Nanobody variants against Arabidopsis WDR55

The target is WD repeat-containing protein 55 (WDR55) from Arabidopsis thaliana. Its site is built from loops and strands that mix acidic, polar and aromatic side chains.

Target sequence: MEIDLGANAFGIDFHPSTNLVAAGLIDGHLHLYRYDSDSSLVRERKVRAHKESCRAVRFIDDGQRIVTASADCSILATDVETGAQVAHLENAHEDAVNTLINVTETTIASGDDKGCVKIWDTRQRSCSHEFNAHEDYISGMTFASDSMKLVVTSGDGTLSVCNLRTSKVQSQSEFSEDELLSVVIMKNGRKVICGTQNGTLLLYSWGFFKDCSDRFVDLAPNSVDALLKLDEDRLITGCDNGIISLVGILPNRIIQPIGSHDYPIEDLALSHDKKFLGSTAHDSMLKLWNLEEILEGSNVNSGNASGAAEDSDSDNDGMDLDNDPSKSSKGSKRKTKSKANTLNATNNFFADL

Starting nanobody (VHH): DVQLVESGGGLVQPGGSLRLSCAASGFKFNSYYVSWFRQAPGKEREFIGAISRTGYQTHYADSEKGRFTISRDNSKNTLYLQMNSLRPEDTAVYYCAAQKRYMIGYPSFYDYWGQGTLVTVSS

Co-folded model of the target and the binder:
Amino acid sequence: MEIDLGANAFGIDFHPSTNLVAAGLIDGHLHLYRYDSDSSLVRERKVRAHKESCRAVRFIDDGQRIVTASADCSILATDVETGAQVAHLENAHEDAVNTLINVTETTIASGDDKGCVKIWDTRQRSCSHEFNAHEDYISGMTFASDSMKLVVTSGDGTLSVCNLRTSKVQSQSEFSEDELLSVVIMKNGRKVICGTQNGTLLLYSWGFFKDCSDRFVDLAPNSVDALLKLDEDRLITGCDNGIISLVGILPNRIIQPIGSHDYPIEDLALSHDKKFLGSTAHDSMLKLWNLEEILEGSNVNSGNASGAAEDSDSDNDGMDLDNDPSKSSKGSKRKTKSKANTLNATNNFFADL
Amino acid sequence: DVQLVESGGGLVQPGGSLRLSCAASGFKFNSYYVSWFRQAPGKEREFIGAISRTGYQTHYADSEKGRFTISRDNSKNTLYLQMNSLRPEDTAVYYCAAQKRYMIGYPSFYDYWGQGTLVTVSS
Repeated sequence: MEIDLGANAFGIDFHPSTNLVAAGLIDGHLHLYRYDSDSSLVRERKVRAHKESCRAVRFIDDGQRIVTASADCSILATDVETGAQVAHLENAHEDAVNTLINVTETTIASGDDKGCVKIWDTRQRSCSHEFNAHEDYISGMTFASDSMKLVVTSGDGTLSVCNLRTSKVQSQSEFSEDELLSVVIMKNGRKVICGTQNGTLLLYSWGFFKDCSDRFVDLAPNSVDALLKLDEDRLITGCDNGIISLVGILPNRIIQPIGSHDYPIEDLALSHDKKFLGSTAHDSMLKLWNLEEILEGSNVNSGNASGAAEDSDSDNDGMDLDNDPSKSSKGSKRKTKSKANTLNATNNFFADL
Repeated sequence: DVQLVESGGGLVQPGGSLRLSCAASGFKFNSYYVSWFRQAPGKEREFIGAISRTGYQTHYADSEKGRFTISRDNSKNTLYLQMNSLRPEDTAVYYCAAQKRYMIGYPSFYDYWGQGTLVTVSS
């Protein structure tokens, strides 16, 4: 199911318990849409949140409020039921705010165009931490709650790990030749996966962030602007050729296509029940993909009836052996042919199913 | 210092062809989406087309359907515009522009602009 937003969206987020999805738009508006399983996608609310582009959106407080961040350097909280402004942090950053994530129930993280990361207490409306590890825009963030560490990626080609308990940047990777655009934690916290501008996924072992332990190079040579964890073994990629794919990690493989846009993917999110994938792209479209139907068809087609459980014990490569410094950066790199009309190839993938 | 320098403009007869170049320096060219714009006298700046960071994706304004081709060579930090079947209404100053975030057609989202090169199509 899909809807024309009337302008390009930067970010989307799903309500944690109901069938709502929020989108932040280039014109500074915040849109709320209600959806159902019958392909109904209806705008419930439109809010003039910011005077410049709304770059990021996140539900907080069990979905009672939405936090938005903008190129106008501000962060705004909006009440979901009334659409009223609850809080406004004017000049939250000195530069355009590109990213938001939930950290704890009462804290959020924001990242800006110049590499500044801030942690906010949503009750006190105050900045509790600031990290300045990066020299270029913050592209992605993810949080490890068990260790209270924030993993940050940047256009400067590095990944950093910020320790919220000590308020220090605990580690930073060596420079990658390419910008890091997206990040997820997988394998029960043992692996960190980064999407890059050239289409490679960099796999880092937790605690060994100097260099990646593996590379997945079989994707097309198109930037991986969005990554989304589906489960501990599978993730979803959104690329600037408009293709959305299901990808397996260790063993590394492209499992199947999910969908496409005609324009670069900007953001991905999962519904609270994981039944729907939401995607935005530079086509003014919000698309919701029924993952249950797409993945059920694939399971029937895959014919993996032998009970050969994919050996998830290959995950053990990331445990004790990752303490061995000699295992760094053994990934293989491949050039994948990609053409301006790669989006037409998506239809061929669906035909194979 | 960041520079975008257009070249290849000039006088051409209707039905002719012209190839514009834009040489980039002072920034990571291959990290940017790049676009061509034009501005005819007394008119607003008009989007022509854009090309992705790697060059594999191109998008064109509907008005330029099939006559213009955008390409880039990241090893030379250069953007190109091949213009065919030129008409007098193609007379304008042609600009290249670079953006980190891919928001085509929104001039305020372009980080860097060239000075422009004049193209005159006249019989």

Residues are numbered sequentially along each chain, without an antibody scheme. All structures and binding outcomes here are computed predictions, not measurements.

1. Could you tell me whether K100W improves this binder's predicted affinity? No, it drops. Neither lysine nor tryptophan at this CDR3 position gives a reliable placement on the target, so contacts cannot explain the difference. The starting design remains the current lead.

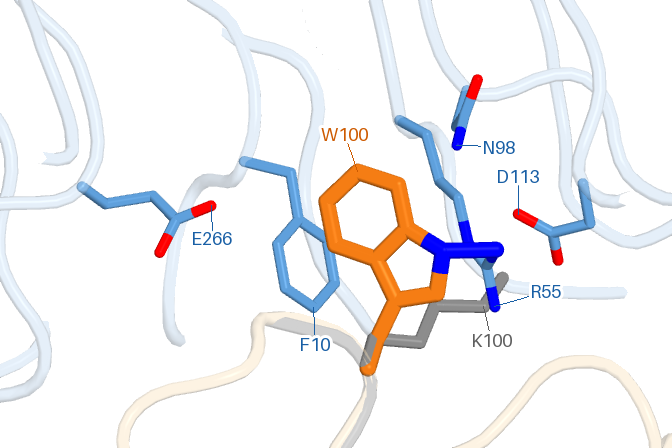
K100W, with the old binder overlaid on the new pose, shows the old side chain in gray, the new in orange, and target F10, R55 and D113 in blue. These views use one predicted model apiece and draw its polar contacts as dashes; only those that persist from model to model count as bonds in the text.

2. Does predicted binding drop with R101N? Yes, it drops. The mutation removes a positive charge from CDR3, but the binder's placement stays uncertain, leaving the cause open. R101 stays.

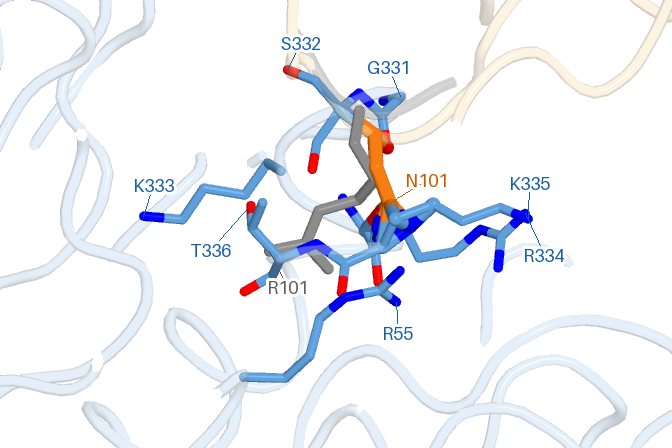
R101N is shown with target R55, K333 and R334.

3. Is the modelled effect of K100Q on affinity enhancing, neutral or detrimental? Detrimental. Glutamine, like tryptophan, removes this position's charge, which may matter, though there is still no trustworthy interface to inspect.

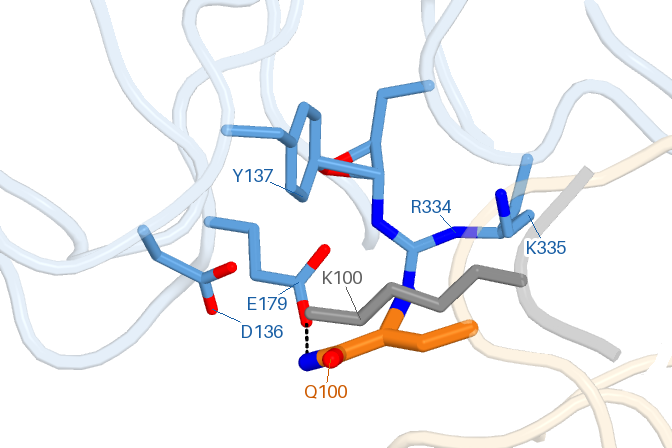
K100Q is shown with target D136, Y137 and E179.

4. Should K100R be considered a downgrade from the current lead? No, it is a large predicted upgrade. The binder now settles into a defined pose, where R100 forms salt bridges with target D136 and E179, rests against Y137 and hydrogen-bonds to the G155 backbone. Arginine's broad, flat guanidinium group probably links these partners in a way lysine's amine cannot. This design becomes the current lead.

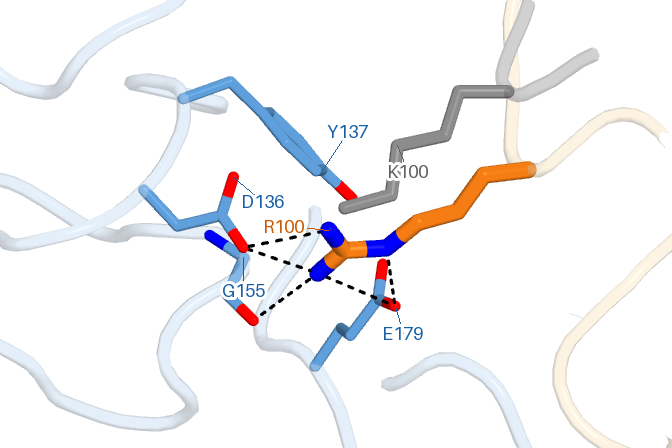
K100R is shown with target D136, Y137, G155 and E179.

5. Would S31T, Y33A and Y102K together be worth keeping? No, predicted binding declines sharply. In the current lead's CDR1, S31 grazes target Q197 and Y33 hydrogen-bonds to target D240. In CDR3, Y102 lies against target F10 and hydrogen-bonds to R55, N98 and D113. The variant has no dependable pose. Losing the tyrosines is a plausible cause, but no mutation is isolated.

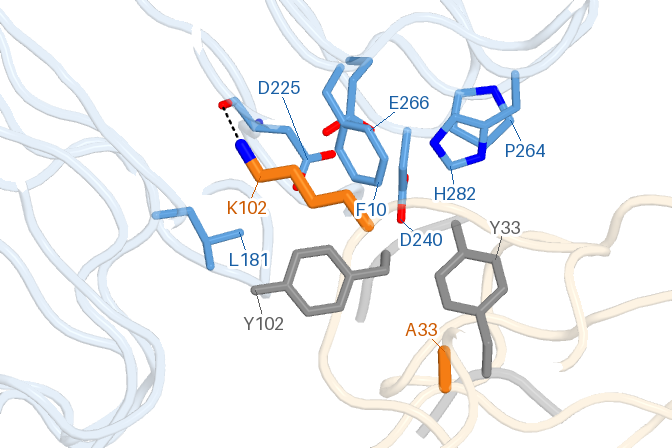
Y102K and Y33A are shown with target F10, D240, P264 and E266.

6. Is it correct that S52N with M103L outperforms the current lead? No, it is predicted to underperform badly. In CDR2, N52 gains a hydrogen bond to target D240 where serine had no lasting contact. In CDR3, L103 keeps methionine's contacts with target F10 and I26 but loses N8, E266 and H282. The binder shifts, and its R53 and R101 lose salt bridges to target D240 and D113, respectively.

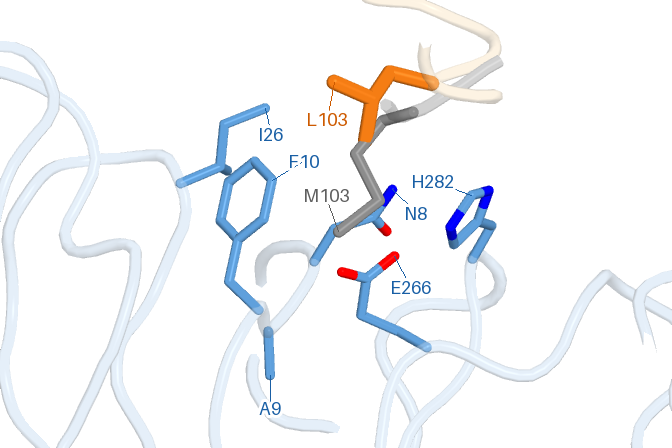
M103L is shown with target N8, F10, I26, E266 and H282.

7. Does M103L alone improve predicted affinity? No, it drops steeply, so this mutation is harmful even without S52N. Leucine touches target F10 and H282 but gives up N8, I26 and E266, and the same salt bridges disappear despite new hydrogen bonds elsewhere. Its shorter, branched shape seems to fill this pocket less well than methionine.

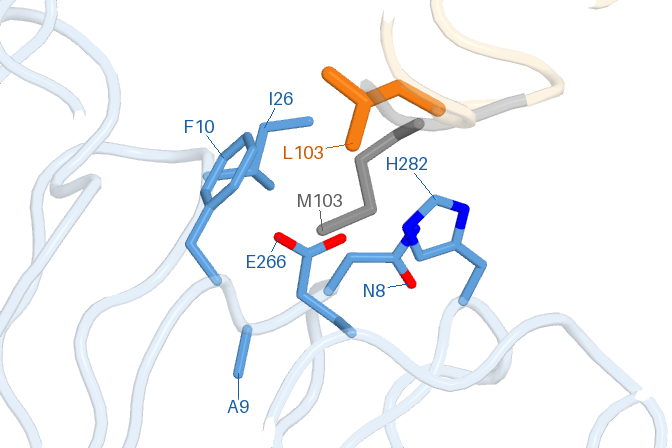
M103L alone is shown with target F10, I26 and H282.

8. Consider K28T, Y33W and H59Y together: does predicted binding drop? No, it climbs. In CDR1, T28 gives up a marginal contact with target E177, while W33 loses the hydrogen bond to target D240 but lies against both D240 and P264. In CDR2, Y59 keeps histidine's contact with target Y263, adds P264 and hydrogen-bonds to the D240 backbone. Larger rings may cover this patch better, though no single mutation can be credited. All three enter the current lead.

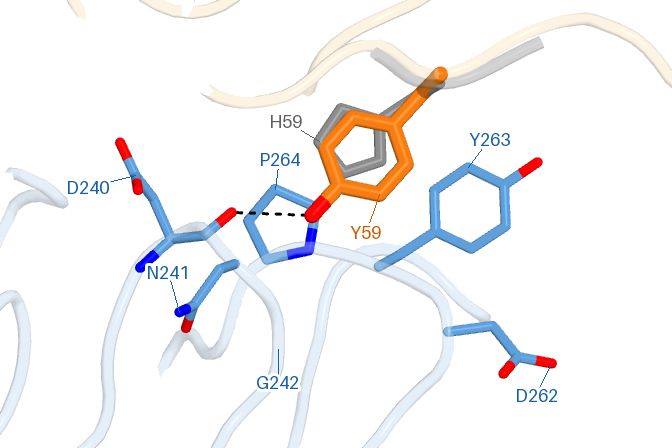
H59Y is shown with target D240, Y263 and P264.

9. On this new background, is M103L enhancing, neutral or detrimental? Detrimental to predicted affinity. Leucine retains target N8, F10, I26 and H282 but again misses E266, while binder R100 loses its contacts with target Y137 and G155. A poorer fit here may unsettle the rest of CDR3.

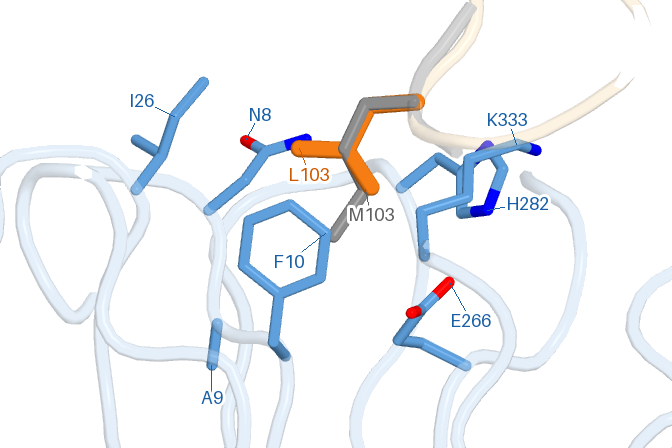
M103L is shown with target N8, F10, E266 and H282.

10. Should M103Y be considered a downgrade from the current lead? Yes, a large one in predicted binding. Tyrosine loses target I26, hydrogen-bonds to the A9 backbone and engages K335 through K337 in the target's probably flexible tail. Meanwhile binder W33, R100 and I104 come away from target P264, Y137 and Y263, respectively. Accommodating tyrosine's polar tip may distort the interface.

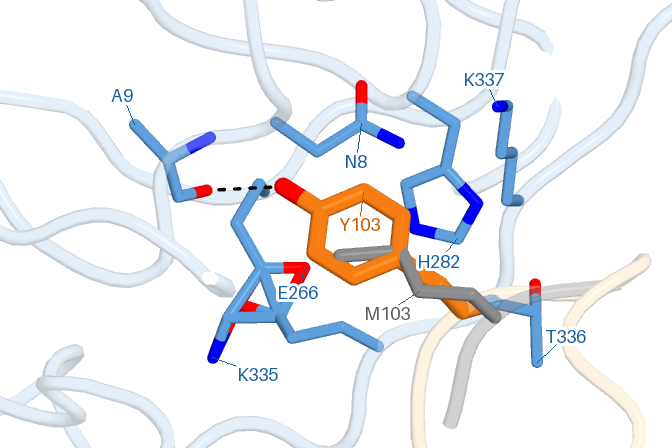
M103Y is shown with target A9, K335, T336 and K337.

11. If R100H were adopted, would it be worth keeping? No, computed binding declines greatly. Histidine still touches target Y137 and hydrogen-bonds to D136, but arginine's salt bridges and its bond to the target G155 backbone vanish. Short and mostly uncharged, histidine appears ill suited to this acidic patch.

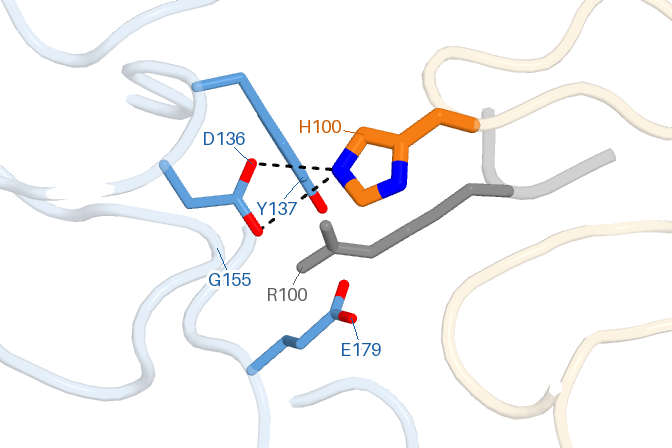
R100H is shown with target D136, Y137, G155 and E179.

12. Is it correct that T28K, R53E and Y59H together outperform the current lead? No, predicted binding is far weaker. T28 had no lasting contact, but binder R53 hydrogen-bonded to target Q197, and binder Y59 covered target Y263 and P264. The variant cannot be placed reliably. Glutamate in CDR2 may be repelled by the acidic surface, but its effect cannot be separated from the two reversions.

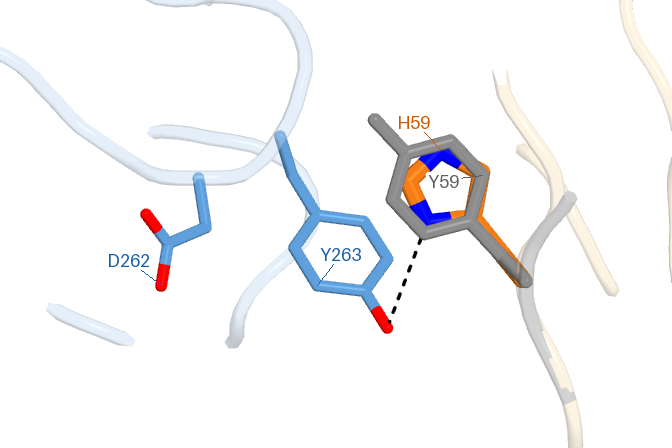
Y59H is shown with target D262 and Y263, with the old binder overlaid on the new pose.

13. Could you tell me whether M103F improves predicted affinity? Yes, it improves. Phenylalanine keeps methionine's contacts with target N8, F10, I26, E266 and H282 and adds A9. Its ring probably fills the pocket better than methionine or leucine, without tyrosine's hydroxyl to accommodate. F103 joins the current lead.

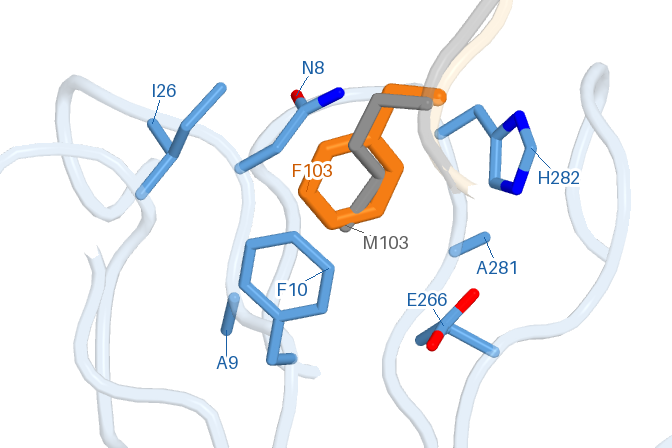
M103F is shown with target A9, F10, I26, E266 and H282.

14. Consider T28W with F103A: does predicted binding drop? Yes, steeply. Alanine only brushes target I26 and H282, while W28 reaches the target's tail at S328 and K330. The pose moves, and binder W33 and R100 lose target P264 and Y137, respectively. The emptied pocket is a likely cause, although neither mutation is tested alone.

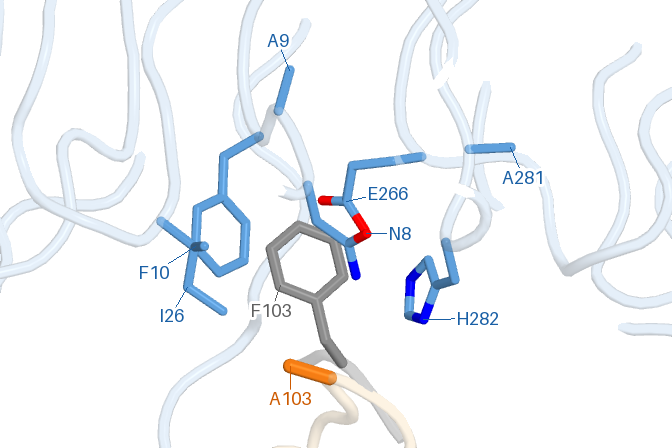
F103A is shown with target F10, I26, E266 and H282.

Design 13 ranks best overall, with a confidently modelled interface and far better predicted binding than the start. It carries K28T, Y33W, H59Y, K100R and M103F.

Final sequence: DVQLVESGGGLVQPGGSLRLSCAASGFTFNSYWVSWFRQAPGKEREFIGAISRTGYQTYYADSEKGRFTISRDNSKNTLYLQMNSLRPEDTAVYYCAAQRRYFIGYPSFYDYWGQGTLVTVSS

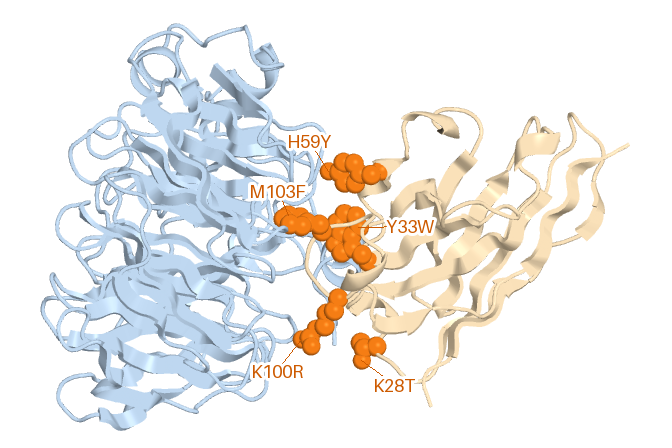
The whole final complex shows the target in pale blue, the binder in pale orange and side chains that differ from the start as orange spheres.

Against WDR55, the predictions favor an interface centered on CDR3. Binder position 100 calls for arginine between target D136 and E179, since even lysine falls well short. Position 103 favors a large nonpolar side chain beside target F10, I26 and H282, with phenylalanine ahead of methionine. Between them, binder R101 pairs with target D113, and binder Y102 offers a ring to target F10 and hydrogen bonds to R55 and D113.

Outside CDR3, the predictions favor aromatic W33 and Y59 against the target's D240 and P264 patch, with binder R53 at target Q197, although this evidence comes from combined mutations. They argue against removing the charge at binder positions 100 or 101, and against leucine, tyrosine and probably alanine at 103. New contacts with the target's tail appear to be a poor trade for those at the main site.